Designing a minibinder against a nucleoid-associated protein

The target is a nucleoid-associated protein from Candidatus Shapirobacteria, possibly one domain of it. Its site combines a largely hydrophobic helical face, a neighbouring loop and the N-terminal segment.

Target sequence: MIDFSKFRRAPEQIGQKAKMAGQMFKIQKELAGVTTEYEEKGIKVVIKGGGLINAPKIKELEFEGEVEDKDIVEIINKALKESHQKSLKKLKEVSGDLQGMAGV

The starting binder, 83 residues long: SSLYELMVRAFRQMDPEDGIKVTRKDVEELPEQFREAAKSLIENDGDAYLVIYDEDDGSALFASKKGTIVMLDKNGEVIAYIP

Folding the sequences together gives this model.
């Protein structure tokens, strides 16, 4: 039986390398959590993730009323562009932390 | 080097044995959402370790001695995979 009490947090007795990995885990979760919601022409797109390690994923695609195929493609591409821009902004916000860790 | 390589390097400097080894018998004791990832590591790489578990948001990091890293959110969705 696994004792989940040992899983509450990263072990404190792990050296500098384990602390860096824990910090990187936190940063990756912030990048993976970037969410973009875009809605136009009765088409709603929700995109999550993107950035460094994982590609973004379309989490929701909803239609209100009649929509044309060409509009679906157009709005998804706009949502992907906005998602990319949000991911770049988040990456810039965390880049100082990442570069500081490289000094070790 | 790129930020990607920096992040991958930081994760791969972890020693998986500092975590908790997950044997095939242990898989059934994991939260359900983590079982497939741990089982896949055991099957593909021969071992699996739970190295990080964030009790605040329910996310986890599993690794193998071969260097495979799988990060999962509270729902078991893969938030990072490093082969």
């Amino acid at each position: 039986m696994i004792d989940f009490s040992k899983f509450r947090r990263a072990p404190e007795q792990i050296g500098q390398k384990a602390k860096m990995a824990g910090q990187m885990f936190k940063i990756q979760k912030e990048l993976a959590g970037v969410t973009t919601e875009y809605e136009e022409k009765g088409i709603k797109v929700v995109i999550k993730g993107g950035g460094l390690i994982n590609a973004p994923k379309i989490k929701e695609l909803e239609f209100e009323g009649e929509v044309e195929d060409k509009d679906i493609v157009e709005i998804i591409n706009k949502a992907l562009k906005e998602s990319h821009q949000k991911s770049l902004k988040k990456l810039k916000e965390v880049s100082g932390d990442l570069q500081g860790m490289a000094g070790v | 080097s790129s930020l990607y390589e920096l992040m991958v390097r930081a994760f791969r400097q972890m020693d998986p044995e500092d975590g908790i080894k997950v044997t095939r018998k242990d898989v059934e004791e994991l939260p359900e959402q983590f079982r497939e990832a741990a089982k896949s590591l055991i099957e593909n790489d021969g071992d699996a370790y739970l190295v990080i578990y964030d009790e605040d948001d329910g996310s986890a990091l599993f690794a193998s001695k071969k260097g495979t890293i799988v990060m999962l959110d509270k729902n078991g969705e893969v938030i990072a995979y490093i082969p």

All structures and binding outcomes here are computed predictions, not measurements. Substituted residues always belong to the binder, and their contact partners to the target.

The first variant changes Met7 to Gln, Pro31 to Met, Asp57 to Glu and Ala60 to Ile. Met7 rests against the target's Met24, Gln28 and Leu52, Pro31 meets Phe4, Asp57 pairs with Lys29, and Ala60 grazes Phe25. In silico, the set should lower affinity sharply. No reliable pose emerges, perhaps because a polar amide suits Met7's greasy surroundings poorly.

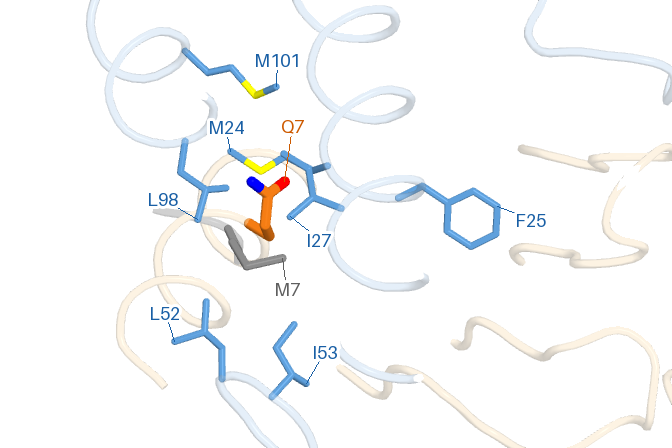
Met7 to Gln overlaid on the earlier pose, with the old side chain gray, the new orange, and target residues including Met24 and Leu52 blue. Dashes in these pictures mark polar contacts in a single prediction; a bond that most other predictions lack is treated as absent in the text.

Next come Gln13 to Asn and Val51 to Met, at positions that only brush the target's Lys17 and Pro11. Given these substitutions, the variant is expected to outbind the start, and it becomes the working design. Asn13 has no lasting partner, Met51 skims Phe7, and the binder's Met7 adds Ile27. These modest changes do not clearly explain the gain.

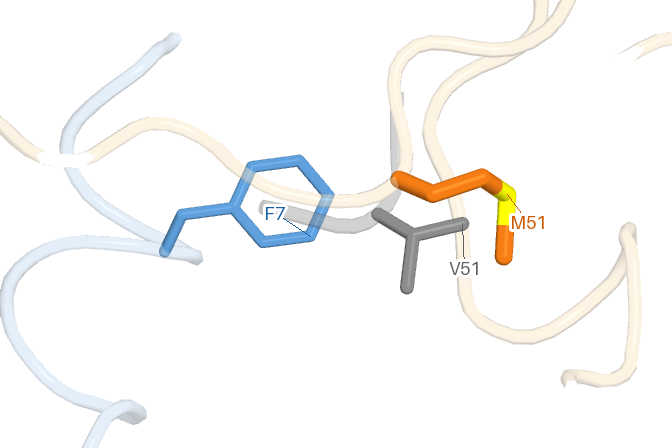
Val51 to Met beside target Phe7.

Pro31 to Leu and Asp57 to Glu revisit the contacts with the target's Phe4 and Lys29. Predicted recognition is poorer, so neither is kept. Glu57 preserves the salt bridge, but Leu31 hardly reaches Phe4, and the binder's Ser59 loses its hydrogen bond to Lys29. Proline's rigidity may help position its loop.

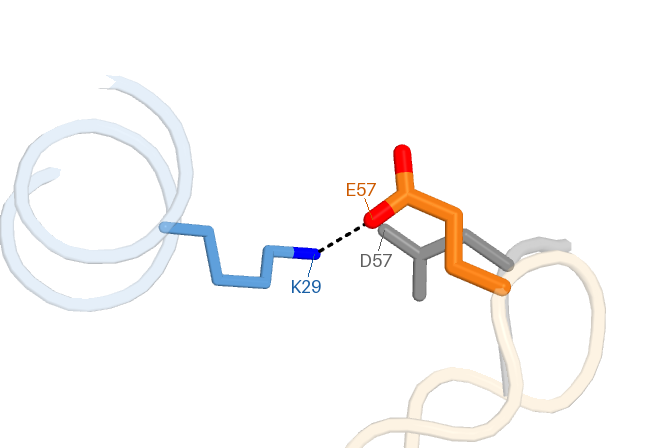
Asp57 to Glu beside target Lys29.

Another variant combines Leu3 to Phe, Ala10 to Leu, Ile52 to Leu and Asp54 to Glu. Leu3 contacts the target's Met24, Leu52 and Leu98, Ala10 meets Met20 and Met24, Ile52 meets Phe25, and Asp54 pairs with Lys29. The predicted effect is much weaker binding. The complex cannot be placed with confidence; the extra bulk may crowd the first helix.

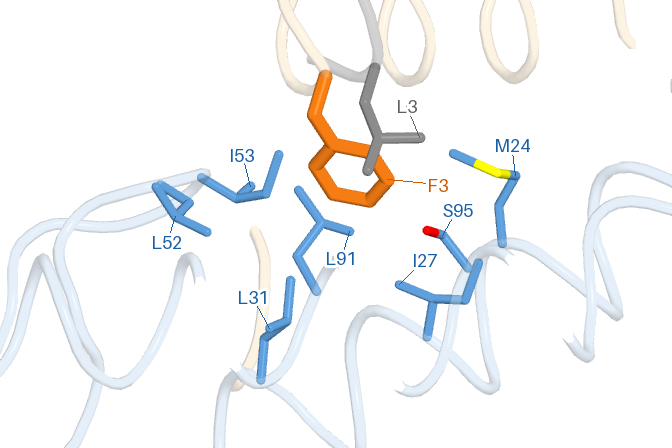
Leu3 to Phe among target Met24, Ile27, Leu52 and Leu91.

Tyr4 to Asp, Leu6 to Glu, Ala10 to Val and Asp26 to Lys follow. Tyr4 lies on the target's Leu52 and Ile53, Leu6 on Met24, Ala10 on Met20 and Met24, and Asp26 on Ile2. For binding, the combination is predicted to be beneficial, and it becomes the working design. Asp4 retains Leu52, Glu6 disengages, Lys26 retains Ile2, and Val10 adds Ala21. The binder's Glu17 and Gly19 gain backbone hydrogen bonds to Lys6, while Asp18 settles on Ala18. Snugger packing and this anchored loop may outweigh the loss of the binder's Glu77 salt bridge to Lys59 and Ile79 hydrogen bond to Gln28.

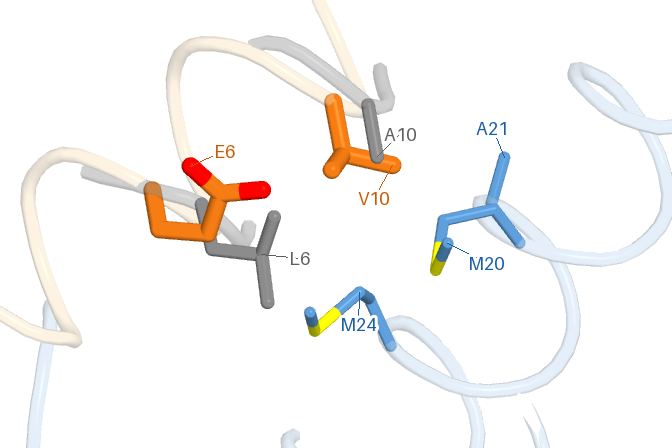
Ala10 to Val and Leu6 to Glu, with target Met20, Ala21 and Met24.

Gly19 to His and Met51 to Gln alter that backbone link to the target's Lys6 and the glancing contact with Phe7. In silico, they should lower affinity, and the working design stands. Both contacts survive, but the binder's Asp18 leaves Ala18, suggesting a disturbed loop.

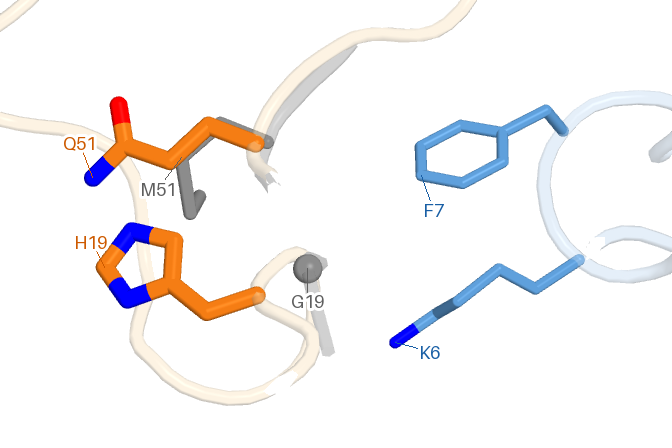
Gly19 to His and Met51 to Gln, with target Lys6 and Phe7.

The next set is Phe11 to Trp, Asp15 to Trp, Asp18 to Gly and Ala80 to Arg. Phe11 covers the target's Ala21, Met24 and Phe25, Asp15 brushes Lys17, Asp18 meets Ala18, and Ala80 meets Gln28. The variant is expected to fall far short of the working design. Trp11 and Arg80 form new hydrogen bonds, to Ala21's backbone and Gln28 respectively, but the pose shifts and the binder's Leu3, Asp4 and Met7 all leave Leu52. The larger side chains may lever the helix away.

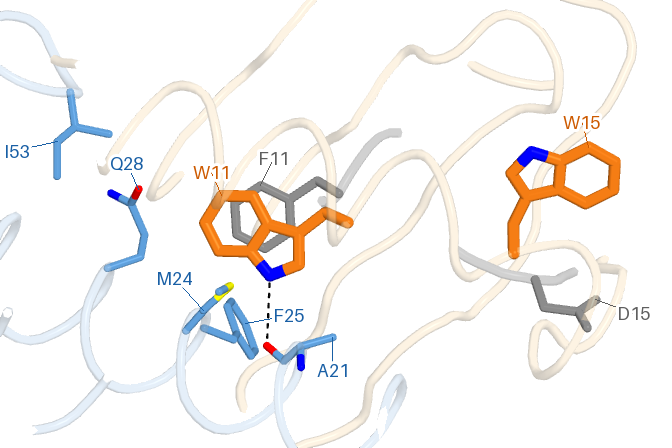
Phe11 to Trp and Asp15 to Trp, with target Ala21, Met24, Phe25 and Gln28.

Gly19 to Glu is then paired with Tyr81 to Asp. Gly19 bonds to the target's Lys6, and Tyr81 just reaches Asn54. Modelled recognition is far poorer, with no dependable pose. As with histidine, the loop may miss glycine's backbone freedom, although losing the tyrosine could matter too.

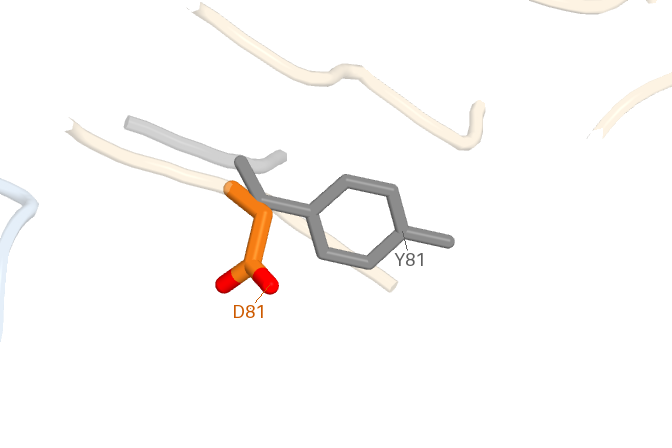
Tyr81 to Asp overlaid on the earlier pose, with no target residue close enough to draw.

Asp54 to Gly and Ile82 to Val trim residues that pair with the target's Lys29 and lean on Ile53. Binding is expected to get neither stronger nor weaker, and the working design stays. Gly54 loses the salt bridge and Val82 scarcely reaches Ile53. Compensation may come from the binder's Asp57 packing against Lys29 and Ile79 regaining its bond to Gln28.

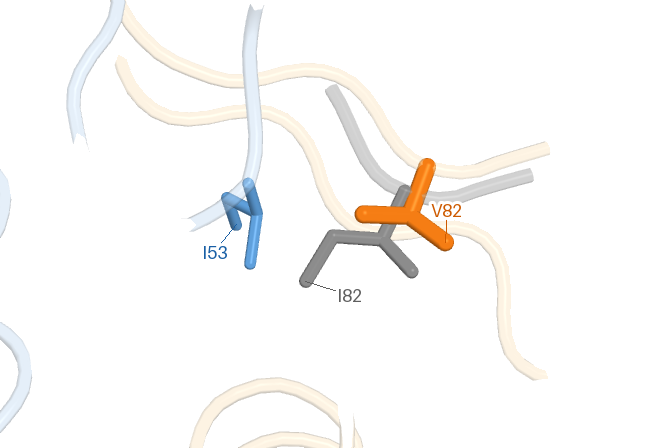
Ile82 to Val beside target Ile53.

Glu17 to Asn, Glu29 to Met, Tyr53 to Gln and Leu61 to Glu come together. Glu17 bonds to the target's Lys6, Glu29 to the backbone of Met1 and Ile2, Tyr53 covers Phe4 and Phe7, and Leu61 meets Phe25. For binding, the set is predicted to be very harmful. Asn17, Met29 and Gln53 all disengage, probably releasing the target's N-terminal segment, while Glu61 puts a charge against Phe25.

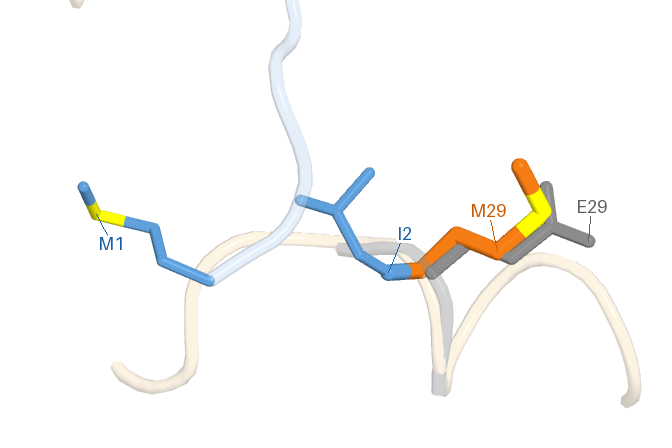
Glu29 to Met, with target Met1 and Ile2.

Then come Val8 to Ala, Met14 to Trp, Glu29 to Leu and Ile79 to Leu. Val8 grazes the target's Ile53, Met14 meets Ala21, Glu29 holds Met1 and Ile2, and Ile79 bonds through its backbone to Asn54. In silico, affinity should drop steeply. No convincing pose remains. One possible cause is that leucine cannot reproduce Glu29's side-chain hydrogen bonding.

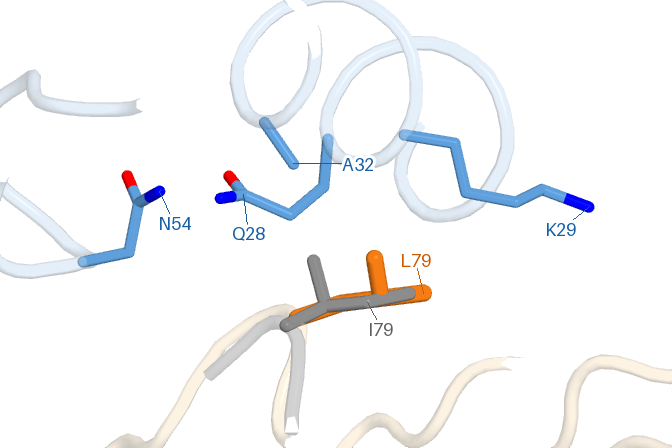
Ile79 to Leu, with target Gln28, Lys29, Ala32 and Asn54.

Ser40 to Arg changes a residue with no persistent partner, and Ala80 to Gly one resting on the target's Gln28. Given both, the variant is expected to surpass the working design, which it replaces. Arg40 makes no stable contact, Gly80 lightly touches Gln28, Ile53 and Asn54, and the binder's Ile79 recovers its backbone bond to Gln28. Removing the methyl may let the strand settle closer, though that bond also returned in variants that did not improve.

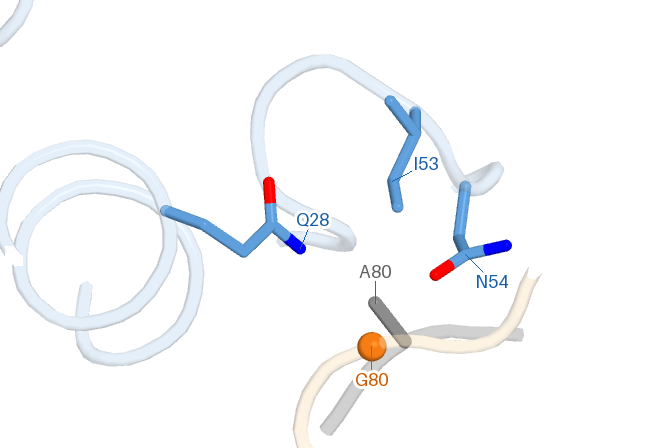
Ala80 to Gly, with target Gln28, Ile53 and Asn54.

A further variant carries Val10 to Glu, Phe11 to Leu, Lys39 to Glu and Tyr53 to Phe. Val10 and Phe11 span the target's Met20, Ala21, Met24 and Phe25, Lys39 lacks a regular partner, and Tyr53 covers Phe4 and Phe7. Predicted recognition is much poorer. Phe53 keeps both rings, but Glu10 loses Ala21 and Leu11 loses Phe25. Added charge and reduced bulk probably suit this hydrophobic face badly.

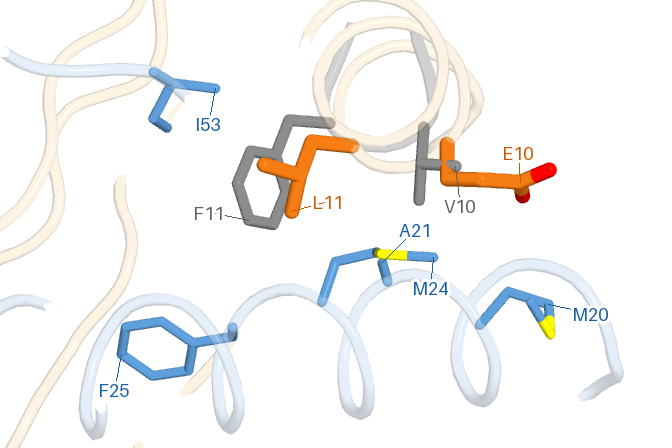
Phe11 to Leu and Val10 to Glu, with target Met20, Ala21, Met24 and Phe25.

Asp18 to Gln, Tyr53 to Leu, Ser59 to Arg and Ile79 to Leu follow. Asp18 meets the target's Ala18, Tyr53 its Phe4 and Phe7, Ser59 its Phe25 and Lys29, and Ile79 its Gln28 and Lys29. The computed effect is far weaker binding. The pose is unresolved, but arginine near Lys29 could bring both crowding and repulsion.

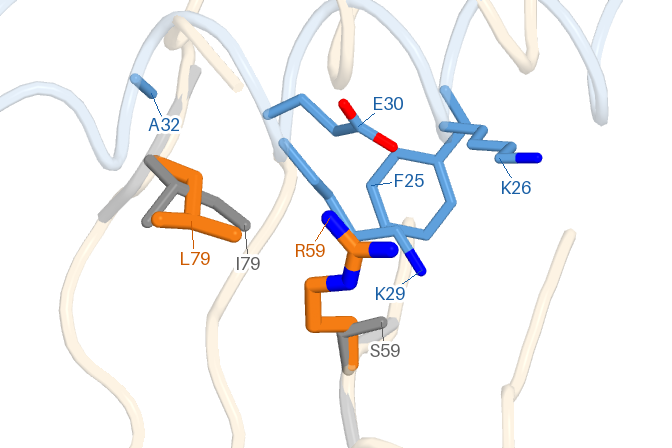
Ser59 to Arg and Ile79 to Leu overlaid on the earlier pose, with target Phe25, Lys29 and Ala32.

Met7 to Leu accompanies Ala60 to Trp. Met7 now touches the target's Met24, Ile27, Gln28, Leu52 and Ile53, whereas Ala60 grazes Phe25. For binding, the pair is predicted to be strongly harmful. Leu7 misses Ile27 and Gln28, Trp60 still only grazes Phe25, and the binder's loop releases Lys6 and Ala18. Leucine may lack methionine's reach, or tryptophan may distort the fold.

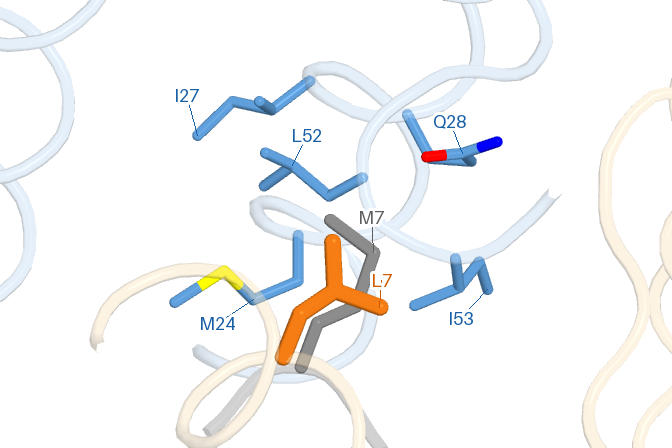
Met7 to Leu, with target Met24, Ile27, Gln28, Leu52 and Ile53.

Met7 to His and Glu29 to Trp alter that same pocket contact and the bonds to the target's Met1 and Ile2. In silico, they should lower affinity greatly. The pose shifts, His7 retains only Met24 and Leu52, and Trp29 moves to Lys6 and Phe7. Neither ring seems able to replace the flexible original.

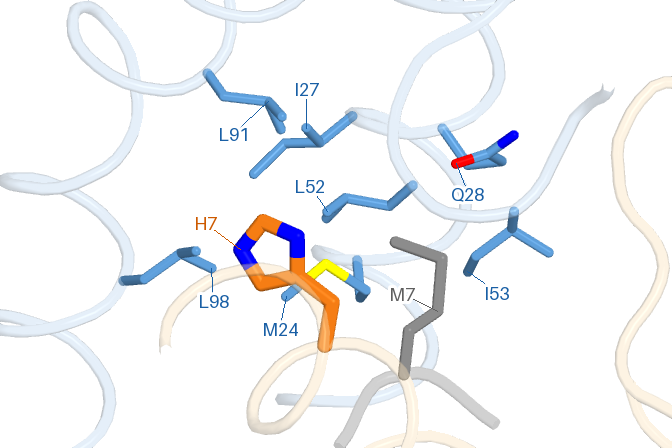
Met7 to His, with target Met24, Ile27, Leu52 and Ile53.

The best design overall is the Ser40 to Arg, Ala80 to Gly variant, which also carries Asn13, Met51, Asp4, Glu6, Val10 and Lys26. It is predicted to bind far better than the start, with a confidently modelled interface.

Its sequence: SSLDEEMVRVFRNMDPEDGIKVTRKKVEELPEQFREAAKRLIENDGDAYLMIYDEDDGSALFASKKGTIVMLDKNGEVIGYIP

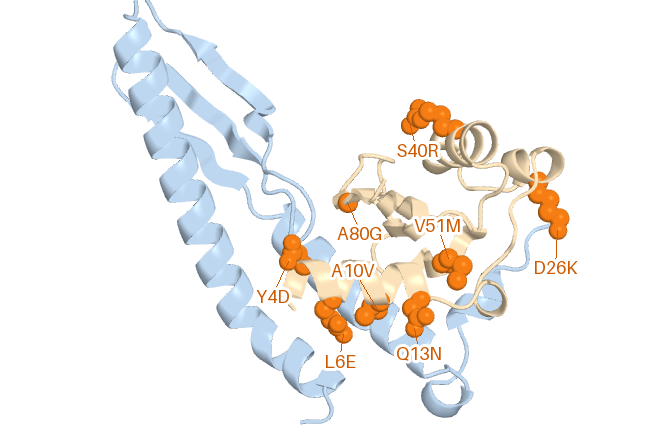
The final complex, with the target pale blue, the binder pale orange and the changed side chains as orange spheres.

Since substitutions always came in groups, single-position preferences remain inferences. The predictions favor a closely fitted hydrophobic first helix on the binder: flexible Met7 between the target's Met24 and Leu52, compact Val10 over Met20 and Ala21, and aromatic Phe11 reaching Phe25. For the target's N-terminal segment, they favor Glu29 accepting backbone hydrogen bonds, an aromatic residue at binder position 53 against Phe4 and Phe7, and Gly19 in the loop holding Lys6. They also favor a small residue at binder position 80 and acidic or small polar groups near the target's Lys29, although the Asp54 salt bridge appears dispensable. They disfavor charge on the hydrophobic face, oversized side chains at snug contacts, and changes that loosen the hold on the target's N terminus.